# Substitutions in an antibody Fv modelled against RaiA

The target is the ribosome-associated translation inhibitor RaiA from Lentisphaerota.

Target sequence: MSVTISVKNGNISETLKEYAQNKAAKLIEDFPRITTVTIVLDMQKTRSKAEIIVRAKQTDIEADAETYDMYESVDTIIEKAYAQLKKQHDKITEHRKA

Starting Fv, with VH and VL each numbered sequentially: VH: QVQLVQSGAEVKKPGSSVKVSCKASGGTDFIFPFSWVRQAPGQGLEWMGWISTHEGKGNYAQKFQGRVIITADESSNTAYMELNSLKSEDTAVYYCAKIDPIPGGGGGGYTIDGFNIWGQGTMVTVSS VL: DIVLTQTPLSLPVSLGDQASISCRSSQSLVSSSGNTYLHWYLQKPGQSPKLLIYKASNRFSGVPDRFSGSGSGTDFTLKISRVEAEDLGVYFCSQDLNVSSITFGAGTKLELK

The predicted pose of the binder on its target:
């Protein structure tokens, strides 16, 4: 299904857009239950904000970051989303050892 | 557990340049800006600039524009600060610093702000 | 540039005293997202600065609960409920809302009477 990159204020470079798309694609590869990934980039005057919304079967994951530059904000939201998705995945699979 | 280790003290003549290194170890894949902050003897803290390793572009305080070059080598996880045309007023301890989100058993620690990791400082003395 | 004005510049205390340090900003330090980018550092003699409080009121990991930060907008306060010997040193406020011009206050030296 889909990756959507949305820009709230200003414009982004093609390089930054490709960076965000590639990070989202890798997240989908690692978590096949994902149906959509939306990344919202907000080019504020003082700080760079990124948000991620991941929709998957029976779960939604959201994260944000507001850092010095947009690449770091994108990295941070992906790592936050990955940690949340992995936590859910580990619950399902660790069920077996108790 | 990220540590920043800086290069050793230097003594320089006026008009020369200095290049101080700052190596991050024990870190994660997070790439947050390296900042450089200096402190003249008996004085306060003065921000010089920061760099993101993604773009390799320095962002400099106006006071240092044209004299400072901040770079990074992602492969060695090392940032550098080069200050040119040194004057006696540039005698100071030079610190590198960064924001490193510390994972606190999950999501709770990831949004830490402020410089939570500092190098040990590098004394640069400019004298004739 | 955003100017941070600390008062007092020197704060003589006895151990066990309460201490209060002010930082006033020339501009609001609140982002459009509602986050406040004012931080407090302690520098002990011969050491690098250490983060105490981030985003006005959040204690950094390992910082004792006798330290508290408060304020919003332009006026901020760091309080120490019972000063201990390990708290002596110079306290700096800092802002990094404007990432093109990060600034520090001049510092407040907390010292024994």
């Amino acid at each position: 299904m889909s990756v959507t990159i949305s820009v709230k204020n200003g414009n982004i470079s093609e390089t930054l857009k490709e960076y965000a798309q590639n990070k989202a694609a890798k997240l989908i590869e690692d978590f096949p239950r994902i149906t959509t990934v939306t990344i919202v980039l907000d080019m504020q005057k003082t700080r760079s904000k990124a948000e991620i919304i991941v929709r998957a079967k029976q779960t939604d994951i959201e994260a944000d970051a507001e850092t010095y530059d947009m690449y770091e904000s994108v990295d941070t939201i992906i790592e936050k989303a990955y940690a949340q998705l992995k936590k859910q995945h580990d619950k399902i699979t660790e069920h077996r050892k108790a | 557990q990220v540590q920043l280790v800086q290069s050793g003290a230097e003594v320089k003549k006026p008009g020369s340049s200095v290049k101080v290194s700052c190596k991050a170890s024990g870190g994660t894949d997070f790439i947050f800006p390296f900042s450089w902050v200096r402190q003249a003897p008996g004085q306060g803290l003065e921000w010089m600039g920061w760099i993101s390793t993604h773009e390799g572009k320095g962002n400099y305080a106006q006071k240092f524009q044209g004299r400072v070059i901040i770079t990074a080598d992602e492969s060695s996880n090392t940032a550098y600060m080069e200050l040119n045309s040194l004057k006696s007023e540039d005698t100071a301890v030079y610190y590198c610093a960064k924001i490193d989100p510390i994972p606190g058993g999950g999501g709770g620690g990831y949004t830490i702000d402020g410089f939570n990791i500092w190098g040990q400082g590098t004394m640069v003395t400019v004298s004739s | 540039d955003i100017v941070l004005t600390q008062t007092p510049l020197s704060l003589p205390v006895s151990l066990g005293d309460q201490a209060s340090i002010s930082c006033r900003s020339s501009q609001s330090l609140v982002s459009s997202s509602g986050n406040t980018y004012l931080h407090w550092y302690l520098q002990k003699p011969g050491q690098s600065p250490k983060l105490l409080i981030y985003k006005a009121s959040n204690r950094f990991s390992g910082v004792p609960d006798r330290f508290s930060g408060s304020g919003s907008g332009t006026d901020f306060t760091l309080k120490i409920s019972r000063v201990e010997a390990e708290d002596l040193g110079v306290y700096f406020c800092s802002q990094d809302l404007n990432v093109s011009s990060i600034t520090f206050g001049a510092g407040t030296k907390l010292e024994l009477k």

All structures and binding effects described here are computed rather than measured.

## Round 1: VH p.Ile31Leu + VH p.Ser35Tyr + VL p.Tyr37Ile + VL p.Ile102Leu

This set is predicted to weaken binding greatly relative to the starting Fv, the initial reference. In that design, VL Tyr37 lies against RaiA Arg47 and hydrogen-bonds to Glu66, while VL Ile102 contacts RaiA Tyr68. Isoleucine cannot supply the tyrosine's hydrogen bond, but without a reliable model of the variant complex, the cause remains uncertain.

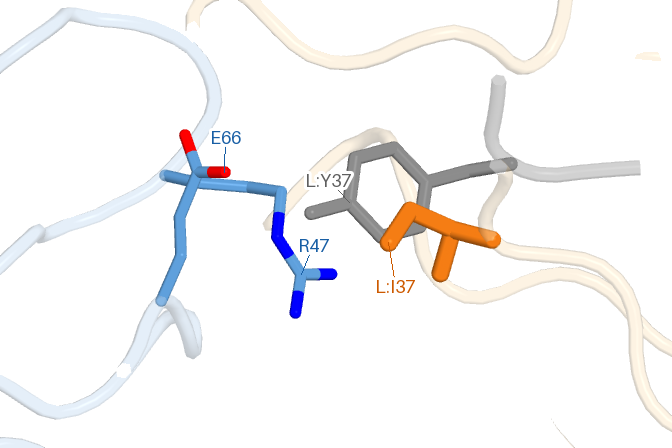
VL p.Tyr37Ile is shown with the old side chain in gray, the new one in orange, and RaiA Arg47 and Glu66 in blue. Throughout, dashed lines are the polar contacts of just the one model drawn; the description keeps to bonds found in a majority of the models.

## Round 2: VH p.Thr111Ser + VL p.Ser33Ala + VL p.Asp96Ser + VL p.Ile102Gly

The predicted effect is strongly negative, and no dependable pose emerges. In the reference, VL Asp96 forms a salt bridge with RaiA Arg47 and a hydrogen bond with Tyr68, while VL Ser33 hydrogen-bonds to RaiA Lys49 and Glu66. Losing that charge, that hydroxyl and the VL Ile102 side chain could all contribute.

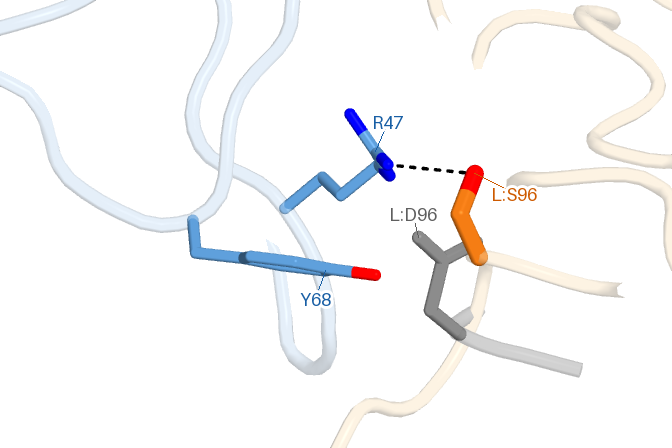
VL p.Asp96Ser appears beside RaiA Arg47 and Tyr68.

## Round 3: VH p.Tyr110Leu + VH p.Asp113Ser + VL p.Tyr37Gln + VL p.Asp96Thr

These substitutions are computed to be highly unfavorable. They remove both aspartates that pair with RaiA Arg47, along with aromatic rings resting against RaiA Arg47 and Lys80. The variant cannot be placed with confidence, though lost charge complementarity is a plausible cause.

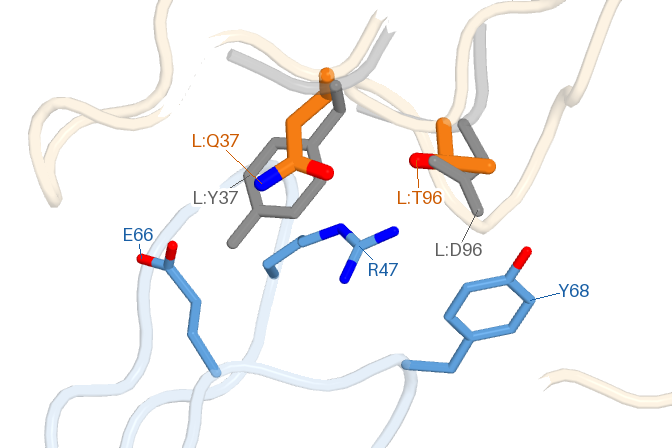
VL p.Asp96Thr + VL p.Tyr37Gln are overlaid on the reference pose near RaiA Arg47, Glu66 and Tyr68.

## Round 4: VH p.Phe30Tyr + VL p.Ser31Lys + VL p.Leu97Met

Binding is predicted to weaken sharply, with no trustworthy pose. Beforehand, VL Ser31 hydrogen-bonds to RaiA Glu66, VL Leu97 meets RaiA Thr46, and VH Phe30 has no persistent contact. A long lysine may fit poorly in the serine's place despite the nearby glutamate.

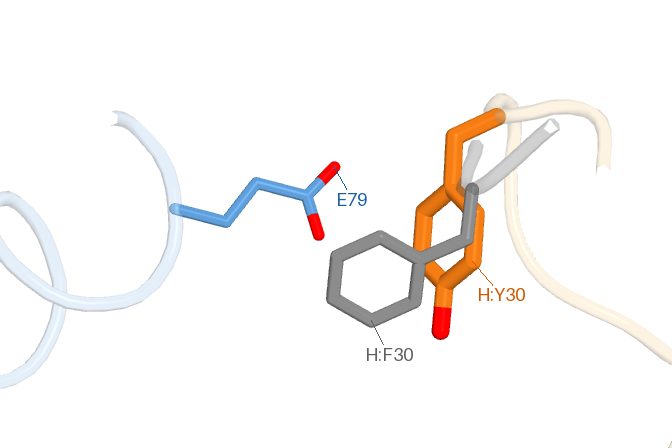
VH p.Phe30Tyr is overlaid on the reference pose with RaiA Glu79.

## Round 5: VL p.Ser31Asn + VL p.Ser33Lys + VL p.Val99Pro

This combination is predicted to be advantageous and becomes the reference. VL Asn31 hydrogen-bonds to and rests against RaiA Thr46, replacing the serine's bond to Glu66. VL Pro99 keeps the valine's contact with RaiA Tyr68 and also reaches Thr46. VL Lys33 gives up the serine's hydrogen bonds and only grazes RaiA Gln44.

Elsewhere, VH Lys98 gains a salt bridge to RaiA Glu72 and VH Pro101 settles against RaiA Thr67 and Glu72, although hydrogen bonds to RaiA Asp75 and Gln44 disappear. A closer fit around Thr46, perhaps helped by proline stiffening its loop, may outweigh the losses, but no substitution is tested alone.

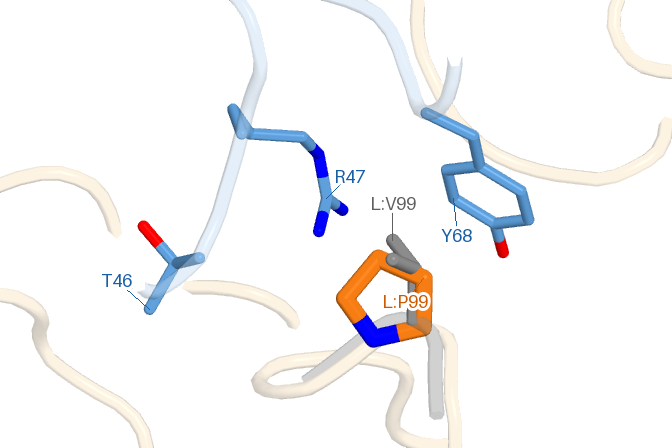
VL p.Val99Pro is shown with RaiA Thr46, Arg47 and Tyr68.

## Round 6: VH p.Trp50Leu + VH p.His54Leu + VH p.Ile99Leu + VL p.Pro99Trp

Against the new reference, the set is predicted to be severely damaging. VH Trp50, VH Ile99 and VL Pro99 ordinarily surround RaiA Tyr68, and VH His54 contacts RaiA Tyr71. Reshaping them together probably spoils the fit around these rings, although no reliable pose shows how.

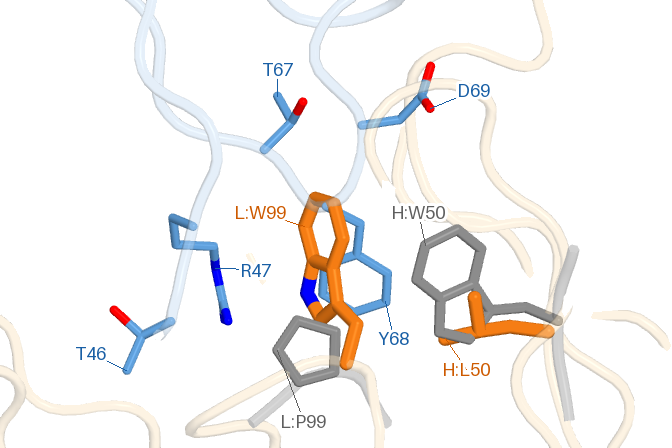
VL p.Pro99Trp + VH p.Trp50Leu are overlaid on the reference pose around RaiA Thr46, Tyr68 and Asp69.

## Round 7: VH p.Ile31Lys + VH p.Ser35Lys + VH p.Pro101Glu + VH p.Asp113Asn

The computed result is very unfavorable, and the pose shifts. VH Lys35 gains a salt bridge to RaiA Glu72, but VH Asn113 loses the one to Arg47, and VH Lys31 abandons RaiA Tyr71. VH Glu101 exchanges the proline's packing for a negative charge near RaiA Glu79. Repulsion and lost contacts seem to outweigh the gains.

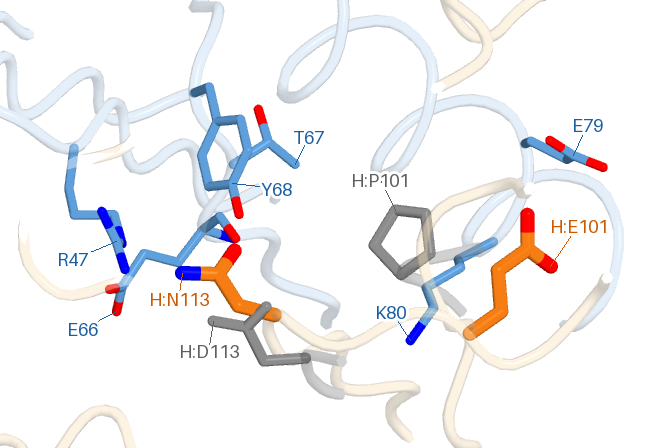
VH p.Pro101Glu + VH p.Asp113Asn appear with RaiA Arg47, Glu66 and Glu79, the old binder superposed on the new pose.

## Round 8: VH p.Asp100Ala + VH p.Gly104Thr + VH p.Gly108Asp

A large negative effect is predicted, with no convincing pose. None of the original residues touches RaiA consistently, so contacts do not explain the result. The conformation of their loop, CDR-H3, may be disturbed.

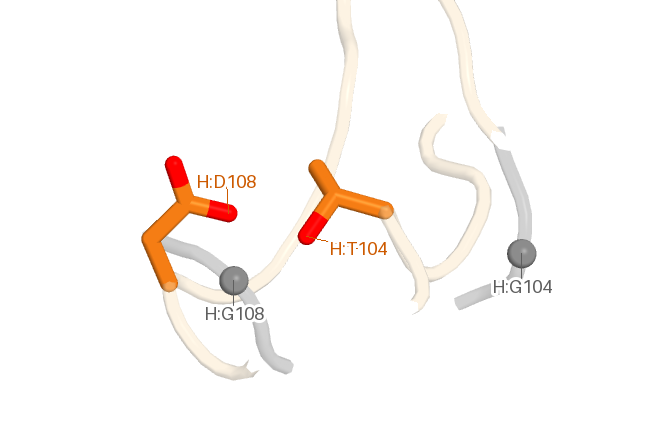
VH p.Gly108Asp + VH p.Gly104Thr have no RaiA residue close enough to be drawn.

## Round 9: VH p.Gly106Asn + VH p.Phe115Tyr + VL p.Asn35Met + VL p.Tyr37Thr

These changes are predicted to weaken binding substantially and leave the pose unresolved. The two VH residues only brush the target in the reference, whereas VL Asn35 hydrogen-bonds to RaiA Glu66 and VL Tyr37 supports RaiA Arg47. Methionine lacks the amide and threonine the ring, which may account for part of the loss.

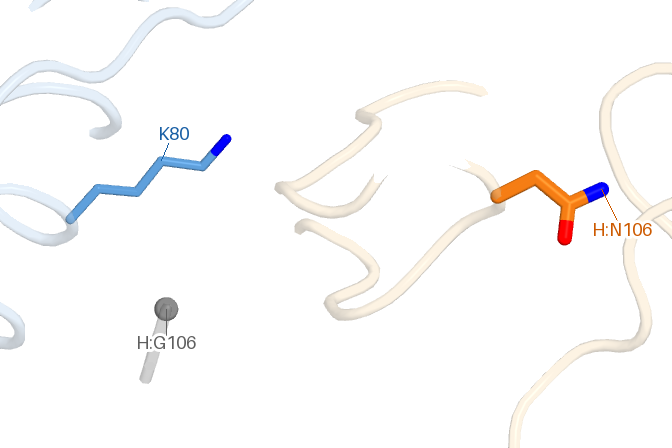
VH p.Gly106Asn is overlaid on the reference pose near RaiA Lys80.

## Round 10: VH p.Ser35Gly + VH p.Ile102Val + VH p.Gly105Arg + VH p.Tyr110Ser

The variant is computed to be unfavorable. VH Arg105 gains a salt bridge to RaiA Glu79, while the shorter VH Val102 loses contact with that glutamate but keeps RaiA Thr76 and Lys80. The other two positions remain peripheral. With hydrogen bonds also gained elsewhere, the contacts do not readily explain the decline.

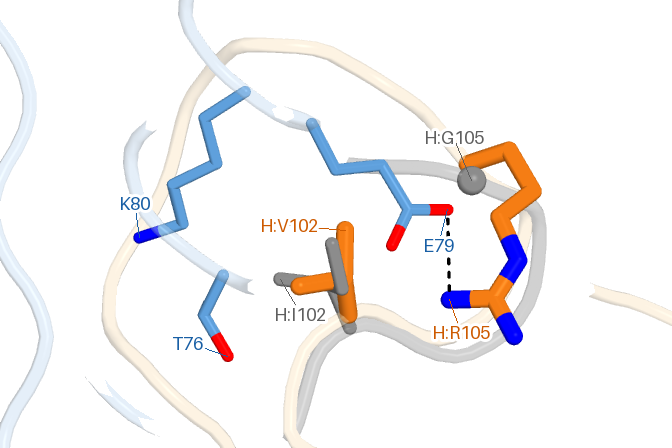
VH p.Ile102Val + VH p.Gly105Arg are shown with RaiA Thr76, Glu79 and Lys80.

## Round 11: VH p.Gly105Tyr + VH p.Asp113Trp + VL p.Asn35Tyr + VL p.Asp96Gln

This set is predicted to be highly damaging. Both acidic partners of RaiA Arg47 become neutral, and a bulky ring replaces the amide bonded to RaiA Glu66. Lost charge pairing and crowding are reasonable inferences, though the complex cannot be modelled confidently.

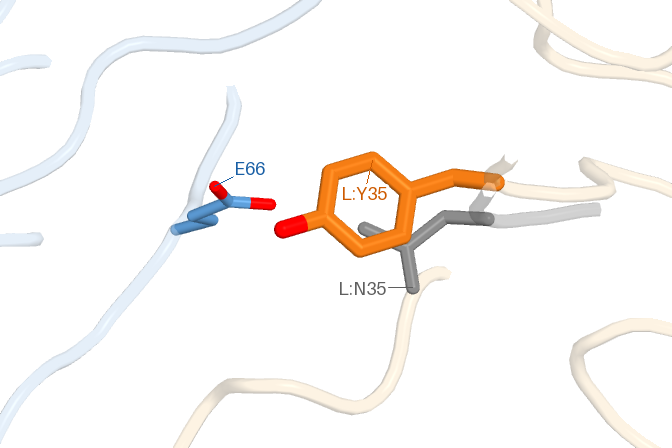
VL p.Asn35Tyr is overlaid on the reference pose beside RaiA Glu66.

## Round 12: VH p.Phe30Ser + VH p.Ile31Val + VH p.Pro33Val + VH p.Gly109Val

Together these substitutions are predicted to strengthen binding, and they are carried into the new reference. VH Val33 sits against RaiA Asp69, which the proline scarcely reaches. However, VH Val31 loses contact with RaiA Tyr71, VH Val109 loses the glycine's backbone hydrogen bond to RaiA Lys80, and VH position 30 still makes no lasting contact. The contacts therefore explain little, and loop shape may contribute.

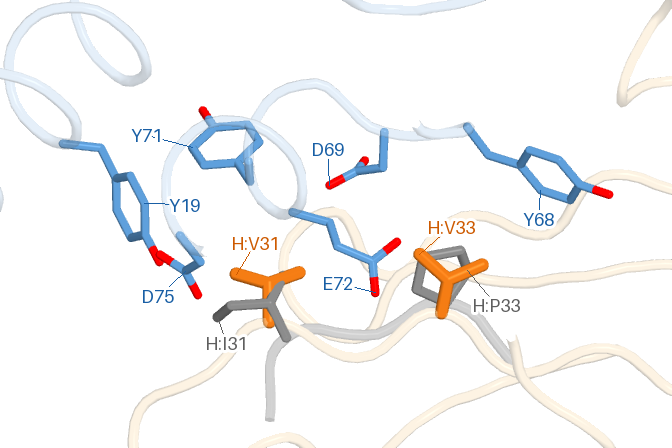
VH p.Pro33Val + VH p.Ile31Val appear with RaiA Asp69, Tyr71 and Glu72.

## Round 13: VH p.His54Gln + VH p.Glu55Trp + VL p.Tyr37Asp

The predicted effect is markedly negative, and the pose is uncertain. In the reference, VH His54 lies against RaiA Tyr19 and Tyr71, and VH Glu55 contacts Tyr71 close to the similarly charged RaiA Asp69. Any relief of repulsion may be outweighed by disturbed packing here and by removing the VL Tyr37 ring from RaiA Arg47.

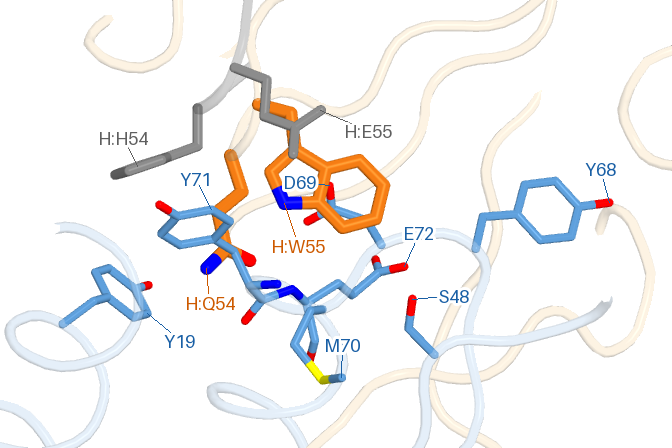
VH p.Glu55Trp + VH p.His54Gln are overlaid on the reference pose near RaiA Tyr19, Asp69 and Tyr71.

## Round 14: VH p.Glu55Ile + VH p.Ile102Val + VL p.Asp96Asn

This variant is computed to be strongly unfavorable. VL Asn96 hydrogen-bonds to RaiA Arg47 and Tyr68 but cannot form the aspartate's salt bridge. VH Ile55 loses the packing against RaiA Tyr71, while VH Val102 retains its predecessor's contacts. The charge at VL position 96 may thus matter beyond hydrogen bonding, although its effect is not isolated.

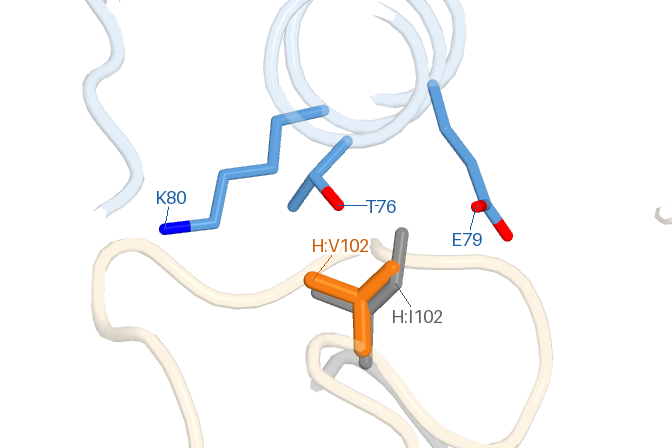
VH p.Ile102Val is shown beside RaiA Thr76, Glu79 and Lys80.

## Round 15: VH p.Val31Phe + VH p.Ser52Tyr + VH p.Pro101His

Predicted binding weakens greatly, and the Fv moves on the target. VH Tyr52 trades the serine's hydrogen bond to RaiA Asp69 for one to Asp75 and adds packing nearby. VH His101 loses RaiA Thr67, VH Phe31 remains uninvolved, and VH Ile102 loses its packing against RaiA Thr76 and Glu79. The larger side chains may gain local contacts at the expense of overall fit.

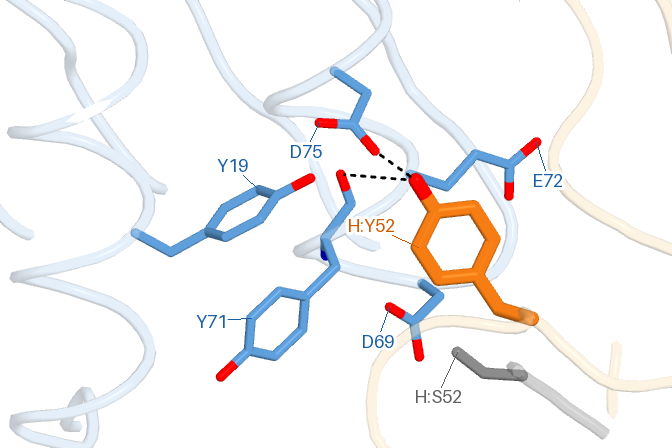
VH p.Ser52Tyr appears with RaiA Asp69, Tyr71, Glu72 and Asp75.

## The resulting design

The best design by prediction is that of round 12, which carries VH p.Phe30Ser + VH p.Ile31Val + VH p.Pro33Val + VH p.Gly109Val + VL p.Ser31Asn + VL p.Ser33Lys + VL p.Val99Pro. It is computed to improve on the starting Fv, and its interface is modelled with confidence.

Final sequence: VH: QVQLVQSGAEVKKPGSSVKVSCKASGGTDSVFVFSWVRQAPGQGLEWMGWISTHEGKGNYAQKFQGRVIITADESSNTAYMELNSLKSEDTAVYYCAKIDPIPGGGGGVYTIDGFNIWGQGTMVTVSS VL: DIVLTQTPLSLPVSLGDQASISCRSSQSLVNSKGNTYLHWYLQKPGQSPKLLIYKASNRFSGVPDRFSGSGSGTDFTLKISRVEAEDLGVYFCSQDLNPSSITFGAGTKLELK

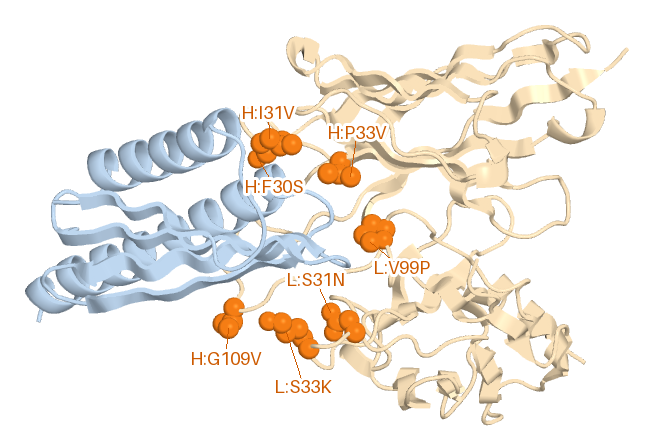
The final complex shows RaiA in pale blue and the Fv in pale orange, with side chains that differ from the start as orange spheres.

## What the predictions favor against RaiA

Because every round combines substitutions, preferences at single positions are inferences. Around RaiA Arg47, the predictions favor two carboxylates, VH Asp113 and VL Asp96, and the ring of VL Tyr37. Around RaiA Tyr68, they favor a hydrophobic enclosure of VH Trp50, VH Ile99, VL Pro99 and VL Ile102.

Beyond this core, the favored design places compact polar side chains where they can hydrogen-bond: VL Asn31 at RaiA Thr46, VH Ser52 at RaiA Asp69 and VH Thr111 at RaiA Lys80. Further packing comes from VH Val33 against RaiA Asp69, VH His54 against RaiA Tyr19 and Tyr71, and VH Pro101 and VH Ile102 against the target helix bearing Thr76.

The predictions argue against neutralizing the partners of RaiA Arg47, reshaping the Tyr68 enclosure, placing an acid beside Glu79, or adding bulk that shifts the pose. Even a new salt bridge does not ensure a predicted gain, and CDR-H3 residues without target contacts are not necessarily free to change.